A phenylalanine near the start of a helix is the most distinctive feature of this site on the D-alanyl carrier protein from Kurthia. The binder is a nanobody (VHH), numbered sequentially along its chain rather than by an antibody scheme. All structures and binding effects here are computed, so take them as plausible estimates and not as measurements.

Target: MDKEKVIQIIADVCEDDVVLEERDLDLFQEGLLDSFGTINLLVAIEDELGINVPITVFNREEWNTPNNIVMQLEELA

Starting nanobody: QVQLVESGGGLVQAGGSLRLSCAASGRTDSIKIIGWFRQAPGKERDIVAAINLLDGDIYYADSVKGRFTISRDNAKNTVYLQMNSLKPEDTAVYYCNAEHYDEDLGEDVLSWGQGTQVTVSS

A model of the two together, with the target as the first chain:
């Protein structure tokens, strides 16, 4: 899995390049990601990476930072 | 479960307007979010706008802000996308989707409509 591609997708969805540098930042607590952004992120992951992430698998406790999202996607791939 | 049908697409000149409809049927009381995405030929799906039916919160992509308006008619289980000041770059197939609870799976899922073509000529 191309980890840098995943980070770029997250940055694009969050519309903030801080994601590229602050990879342990909690995206939900910082207001960078919300319910709309979550749907957008899962759609982008499917389109760009071919990975289908069911919405119920995505949760704010385990998928809350860029690094954690990468780790969770590696578990699914 | 939940079925979504888009309508209102068509051919329009630049600067014109269209209103898209996303009619929901089935277990519509299970729907939490309805969103609009669009996909131009050879491109990925891009989010356009979304509405949270539980609290009324609304999202617009920057590229459509000020030109598009999302609204709902709860009596008809329908969400609308009013598209004004249309540009050739708005040309795409427009899809609605819904985040809803699926009783058979016991989990939240995304459902998609089949899409409606919007073509904006210069």
């Amino acid at each position: 899995m191309d980890k840098e591609k995943v980070i770029q997708i997250i940055a694009d969805v969050c519309e903030d390049d801080v994601v590229l540098e602050e990879r342990d930042l909690d995206l939900f607590q910082e207001g960078l990601l919300d319910s709309f952004g979550t749907i957008n992120l899962l759609v982008a992951i499917e389109d760009e990476l071919g990975i289908n992430v069911p919405i119920t698998v995505f949760n704010r406790e385990e998928w809350n930072t860029p690094n954690n999202i990468v780790m969770q996607l590696e578990e699914l791939a | 479960q939940v079925q979504l049908v888009e309508s209102g697409g068509g051919l329009v000149q630049a600067g014109g307007s269209l209103r898209l409809s996303c009619a929901a049927s089935g277990r519509t009381d299970s729907i939490k979010i309805i969103g609009w995405f669009r996909q131009a030929p050879g491109k990925e799906r891009d989010i356009v706008a979304a509405i949270n039916l539980l609290d009324g919160d609304i999202y617009y992509a920057d590229s459509v802000k000020g030109r598009f308006t999302i609204s709902r008619d709860n009596a008809k289980n329908t969400v609308y996308l009013q598209m004004n000041s249309l540009k050739p770059e708005d040309t795409a197939v427009y899809y609605c989707n819904a985040e809803h609870y699926d009783e058979d799976l016991g989990e939240d899922v995304l459902s998609w409509g089949q899409g409606t073509q919007v073509t904006v000529s210069s």

That phenylalanine, target F36, is surrounded by the binder's I33, A50, N52, D57 and Y59. Further along the helix, target I39, N40 and V43 meet mostly framework residues, and target E46 and D47 form salt bridges with binder R45. CDR3 reaches target I39, I55 and T56. Each mutant is made from the reference, the best design so far, and compared with it.

## Mutant 1: E99A

E99, in the binder's CDR3, rests against target I55. With E99A, the binder is predicted to bind less strongly. Alanine loses I55 and only grazes target I39. Glutamate is charged at its tip, but its carbon stem can cover a hydrophobic neighbor, and a methyl group is probably too short for that.

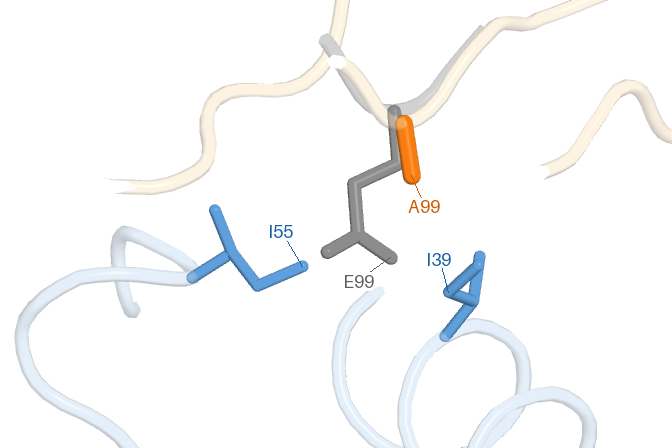
E99A beside target I39 and I55, with the old side chain in gray, the new one in orange and target residues in blue. Dashes in these pictures mark polar contacts in a single prediction; the text follows the consensus of the predictions, so the two can differ.

## Mutant 2: L110I

Binder L110, also in CDR3, lies against both target I39 and I55. The substitution L110I is predicted to be detrimental. Isoleucine keeps only I39. The two side chains are the same size, so the likely issue is shape: branching closer to the backbone may fit this spot less well.

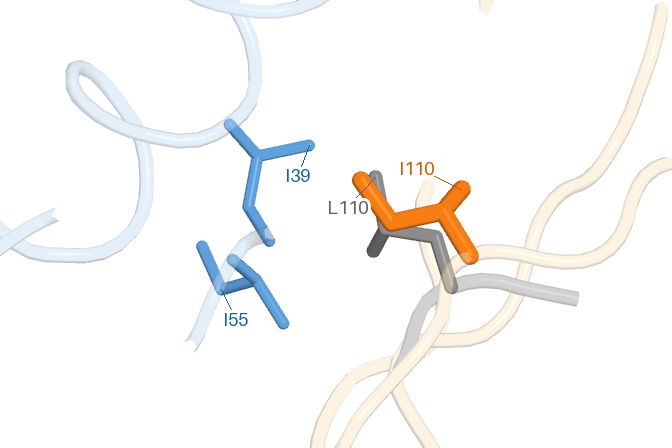
L110I with target I39 and I55.

## Mutant 3: E99V

E99V puts a compact, branched hydrophobe in place of the glutamate that touches target I55. It looks binding-neutral in the model, and the reference stays. Valine contacts both target I39 and I55; elsewhere, binder F37 picks up target N40 while binder I33 loses target S35. Taken with alanine, this suggests that position 99 needs some nonpolar bulk but no charge.

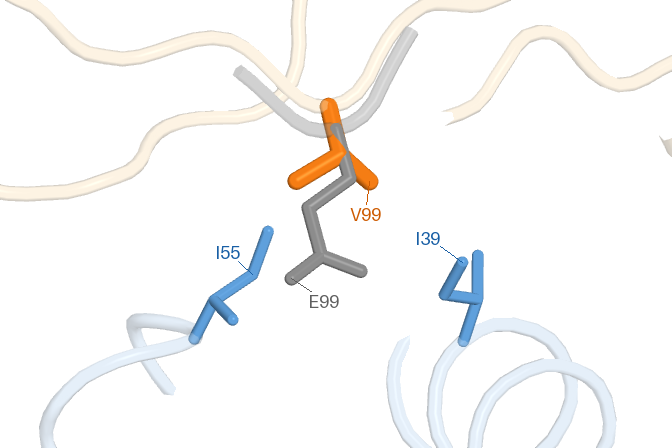
E99V with target I39 and I55.

## Mutant 4: N52S

N52, in the binder's CDR2, sits against the ring of target F36. The N52S variant is predicted to perform better than the reference, and it takes over that role. Serine still touches F36, so no new contact accounts for the gain. Perhaps a smaller side chain lets the ring settle more comfortably among its other neighbors.

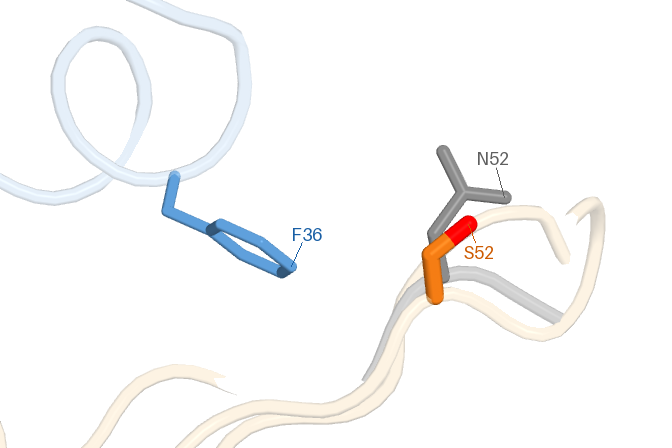
N52S with target F36.

## Mutant 5: E99F

Next, E99F swaps the binder's glutamate beside target I55 for an aromatic ring. This mutant is expected to bind far more weakly than the reference. The model finds no reliable placement for it, leaving no contacts to interpret. A rigid ring may simply be too large for a space that accepts valine or flexible glutamate.

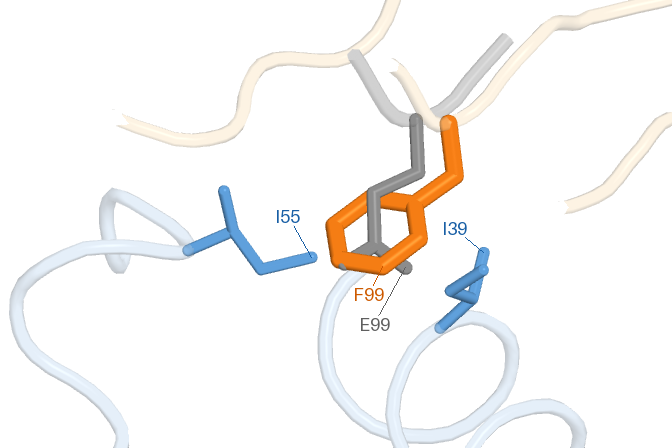
E99F with target I39 and I55.

## Mutant 6: S52W

Binder S52 touches target F36, and S52W replaces it with the largest side chain available. Following this change, the binder is predicted to hold the target much less tightly. No trustworthy complex emerges. Tryptophan could in principle stack with phenylalanine, but here it probably competes for the space F36 occupies.

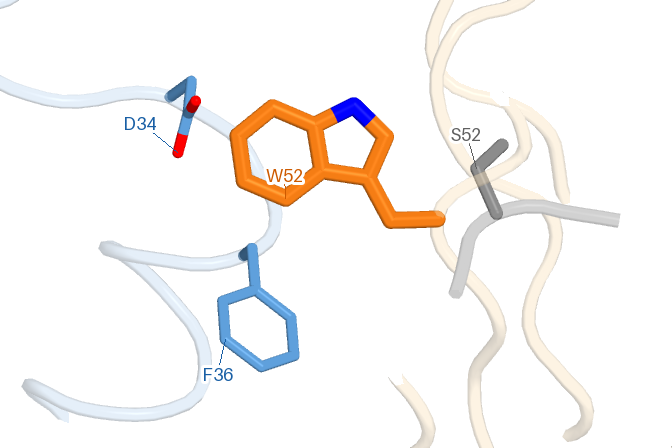
S52W with target D34 and F36.

## Mutant 7: I51M

I51, in the binder's CDR2, has only glancing contact with target F36. If it is changed by I51M, the binder is predicted to bind more strongly, so this mutant becomes the reference. Methionine is just as marginal to F36, and binder L110 loses target I55. The contacts do not explain the improvement; a subtle adjustment in how CDR2 is supported is one possibility.

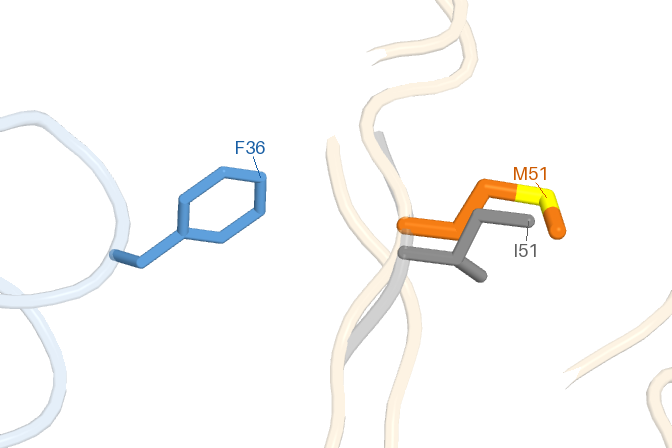
I51M with target F36.

## Mutant 8: Y59S

Binder Y59, in CDR2, lays its ring against target F36. Applied to the reference, Y59S is predicted to be severely detrimental, and the model can no longer dock the pair with confidence. Serine retains a hydroxyl but none of the broad aromatic surface, which presumably removes one wall of the recess holding F36.

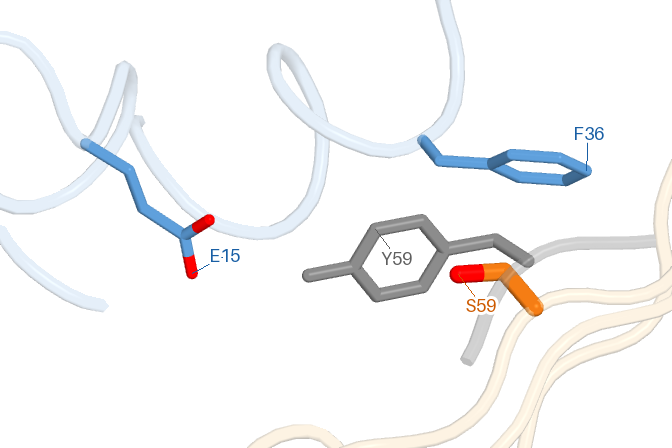
Y59S with target E15 and F36.

## Mutant 9: N97F

N97, at the base of the binder's CDR3, just brushes target I39. N97F seems to help binding in the model and is carried forward. Phenylalanine makes full contact with I39. Binder L110 also regains target I55, and binder I47 forms a backbone hydrogen bond with target N40. Replacing a polar amide with a larger hydrophobe likely fills out the nonpolar surface around I39.

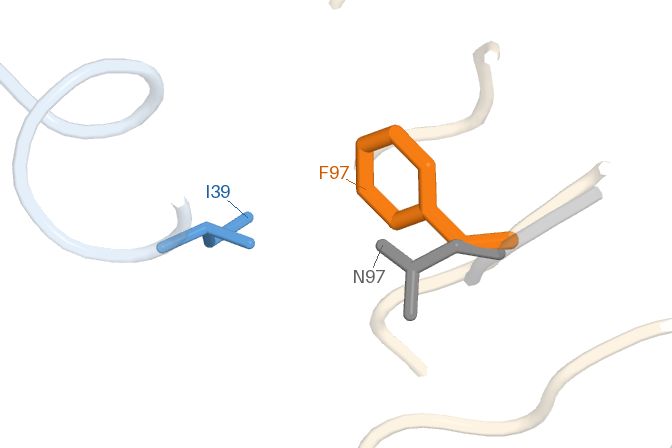
N97F with target I39.

## Mutant 10: S52L

In the current reference, binder S52 only skims target F36. The S52L variant is predicted to perform far worse. Leucine actually makes fuller contact with F36, a reminder that more contact need not mean a better fit. With serine favored over asparagine, and both leucine and tryptophan penalized, the simplest reading is that position 52 should leave room for the ring.

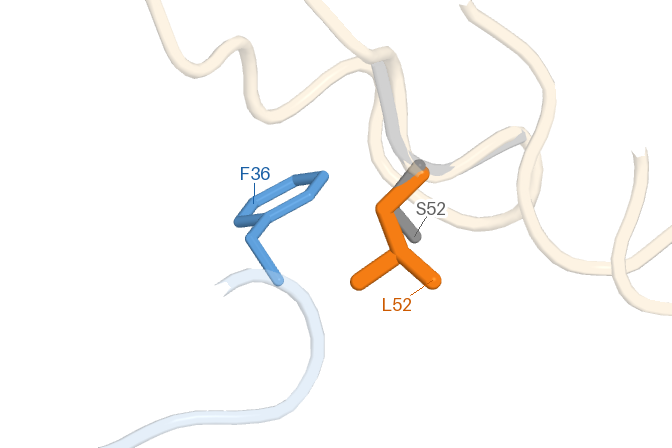
S52L with target F36.

## Mutant 11: Y59K

Y59K exchanges the binder's tyrosine against target F36 for a long, positively charged side chain. This binder is computed to bind much more weakly than the reference. Lysine still reaches F36, but forms no salt bridge with the target's acidic residues. Its thin, flexible chain is probably a poor stand-in for a flat ring.

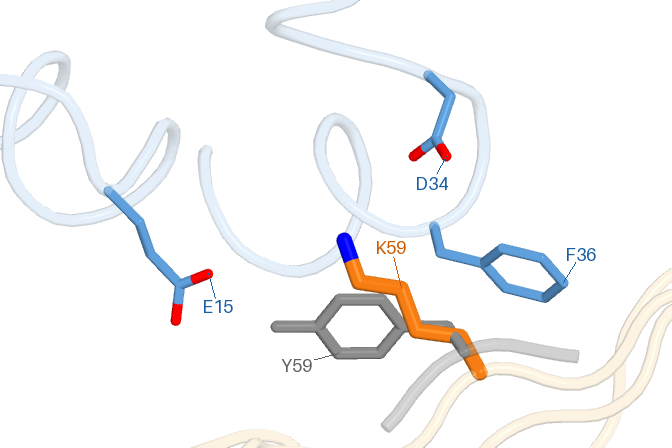
Y59K with target E15, D34 and F36.

## Mutant 12: I58F

Binder I58, in CDR2, lies at the very edge of contact with target F36. Following I58F, the binder is expected to bind about as tightly as the reference, which is retained. The new ring remains peripheral to F36. A hydrogen bond appears between binder D46 and target N40, without evident benefit. Side chain 58 probably points mostly away from the target.

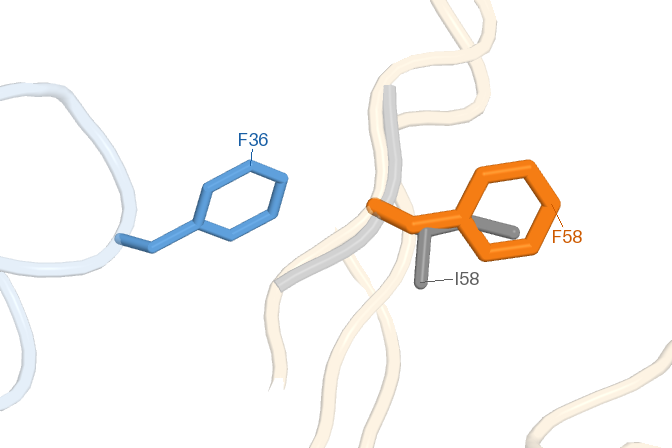
I58F with target F36.

## Mutant 13: D57W

D57 is another of the binder's CDR2 residues lying against target F36. With D57W, predicted binding becomes far weaker, and the position of the nanobody on the target is uncertain. Crowding around F36 is a plausible cause, although this one substitution cannot separate added bulk from the loss of aspartate's charge or its role in shaping the loop.

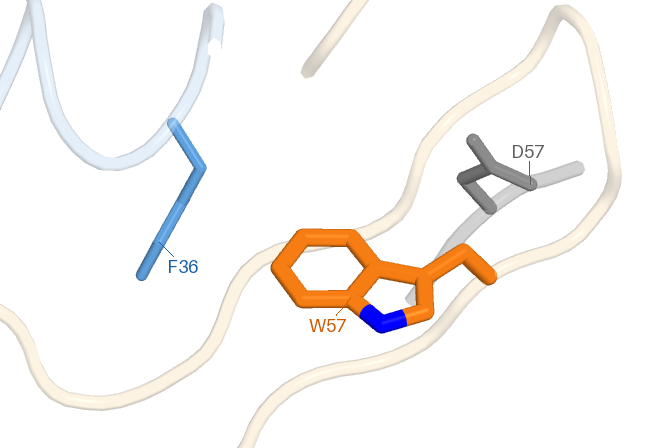
D57W with target F36.

## Mutant 14: I58R

I58R introduces a positive charge where the binder's isoleucine grazes target F36. It is predicted to be neutral for binding and is not kept. Arginine likewise makes only slight contact with F36. That isoleucine, phenylalanine and arginine all serve about equally supports the idea of an exposed position with little part in recognition.

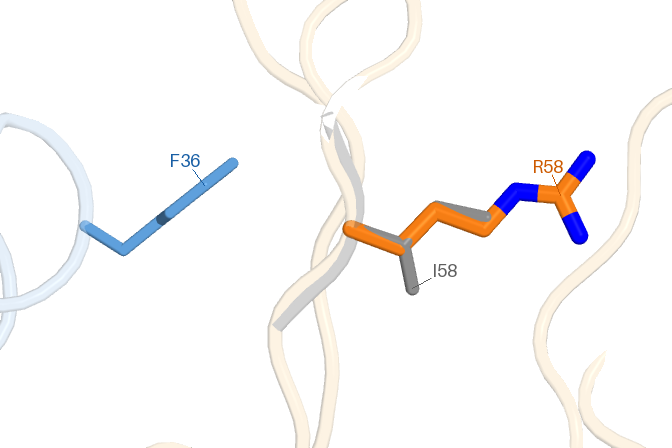
I58R with target F36.

## Mutant 15: V109A

Binder V109, in CDR3, lightly touches target I55. Shortening it by V109A appears to make little difference to modelled binding, so the reference is unchanged. Alanine keeps the same faint contact. Valine's two extra methyl groups apparently contribute little, in contrast to the sensitivity of neighboring L110.

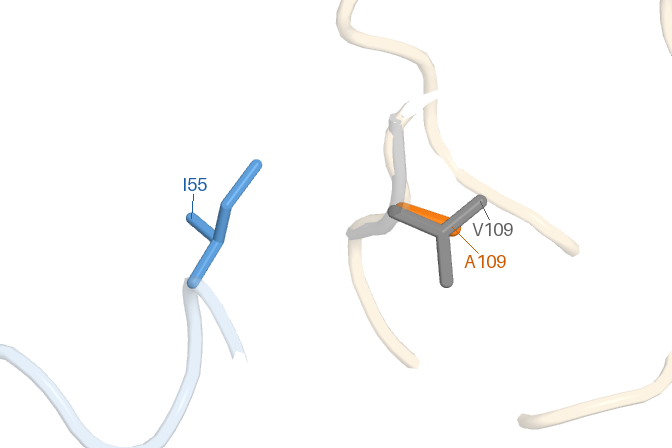
V109A with target I55.

## Mutant 16: Y59M

Y59M offers a flexible hydrophobic chain in place of the binder's ring against target F36. The variant is predicted to perform worse than the reference, though the loss is smaller than with serine or lysine. Methionine keeps the F36 contact. Its nonpolar, sulfur-containing chain can interact well with aromatics and may recover part of what tyrosine provides.

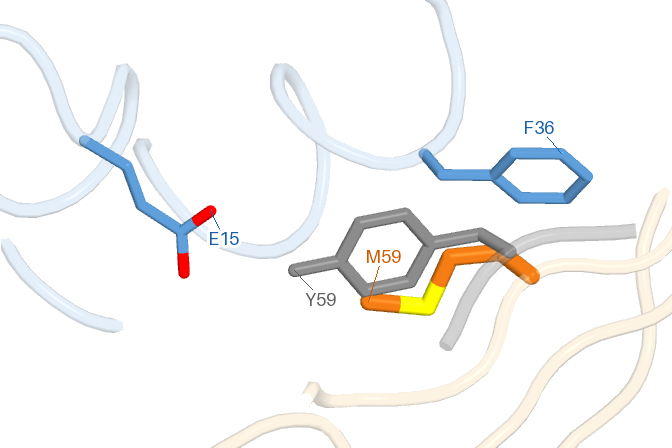
Y59M with target E15 and F36.

## Mutant 17: Y59V

Y59V replaces the same tyrosine, the binder's aromatic partner for target F36, with a short, branched hydrophobe. This binder is expected to bind far more weakly, and it yields no dependable binding geometry. Hydrophobicity alone seems insufficient. Across all four substitutions, position 59 appears to need both reach and a broad nonpolar face, which tyrosine supplies best.

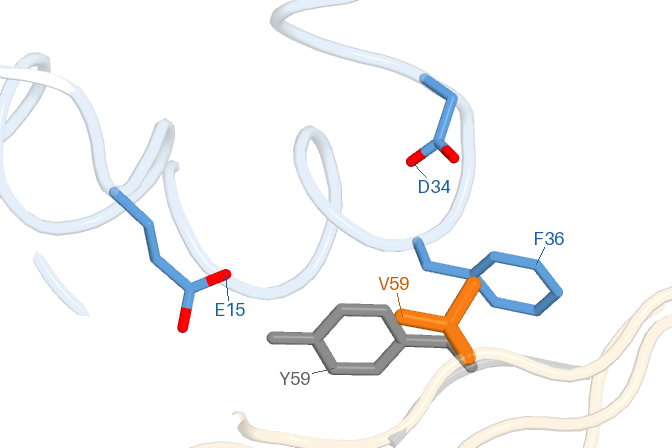
Y59V laid onto the earlier design's pose, with target E15, D34 and F36.

## Mutant 18: F97L

Binder F97 sits against target I39. Following F97L, the binder is predicted to bind about as tightly as the reference, and phenylalanine stays. Leucine maintains the I39 contact, while binder E99 and L110 both lose target I55 at no clear cost. Position 97 therefore seems to need a sizeable hydrophobe, not necessarily an aromatic one.

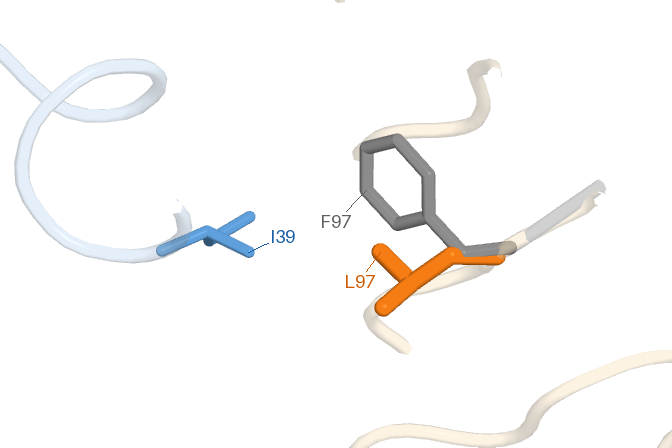
F97L with target I39.

## The best design

The best design carries I51M+N52S+N97F. It is predicted to bind far better than the starting nanobody, with a confidently modelled interface.

Final nanobody: QVQLVESGGGLVQAGGSLRLSCAASGRTDSIKIIGWFRQAPGKERDIVAAMSLLDGDIYYADSVKGRFTISRDNAKNTVYLQMNSLKPEDTAVYYCFAEHYDEDLGEDVLSWGQGTQVTVSS

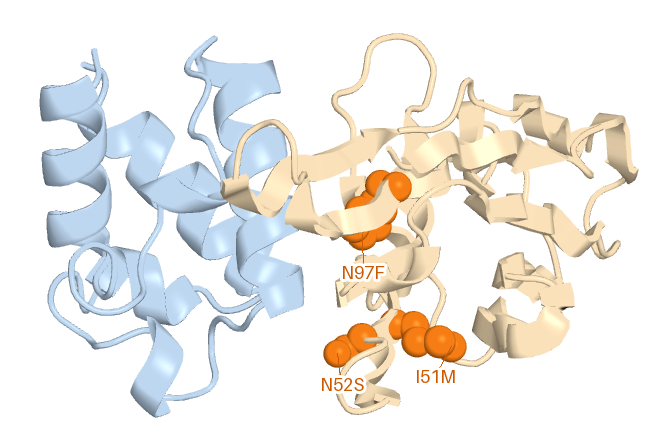
The whole final complex, with the target in pale blue, the binder in pale orange and side chains that differ from the start as orange spheres.

## What this target wants

The predictions favor a closely fitted recess for target F36, formed by binder I33, A50, D57 and Y59. They favor tyrosine at binder position 59 over every replacement tried, a small residue such as serine at 52, and methionine over isoleucine at 51, for reasons the contacts leave open. Around target I39 and I55, they favor phenylalanine or leucine at binder position 97, leucine at 110, and a medium-sized glutamate or valine at 99. Positions 58 and 109 tolerate the changes tried.

The rest of the modelled interface was never varied. Binder F37, I47 and W112 cover target I39, N40 and V43 between them, binder R45 pairs with target E46 and D47, and binder E107 hydrogen-bonds to target T56. The main things the predictions argue against are bulk at binder position 52, tryptophan at 57, losing the ring at 59, isoleucine at 110, and either alanine or phenylalanine at 99.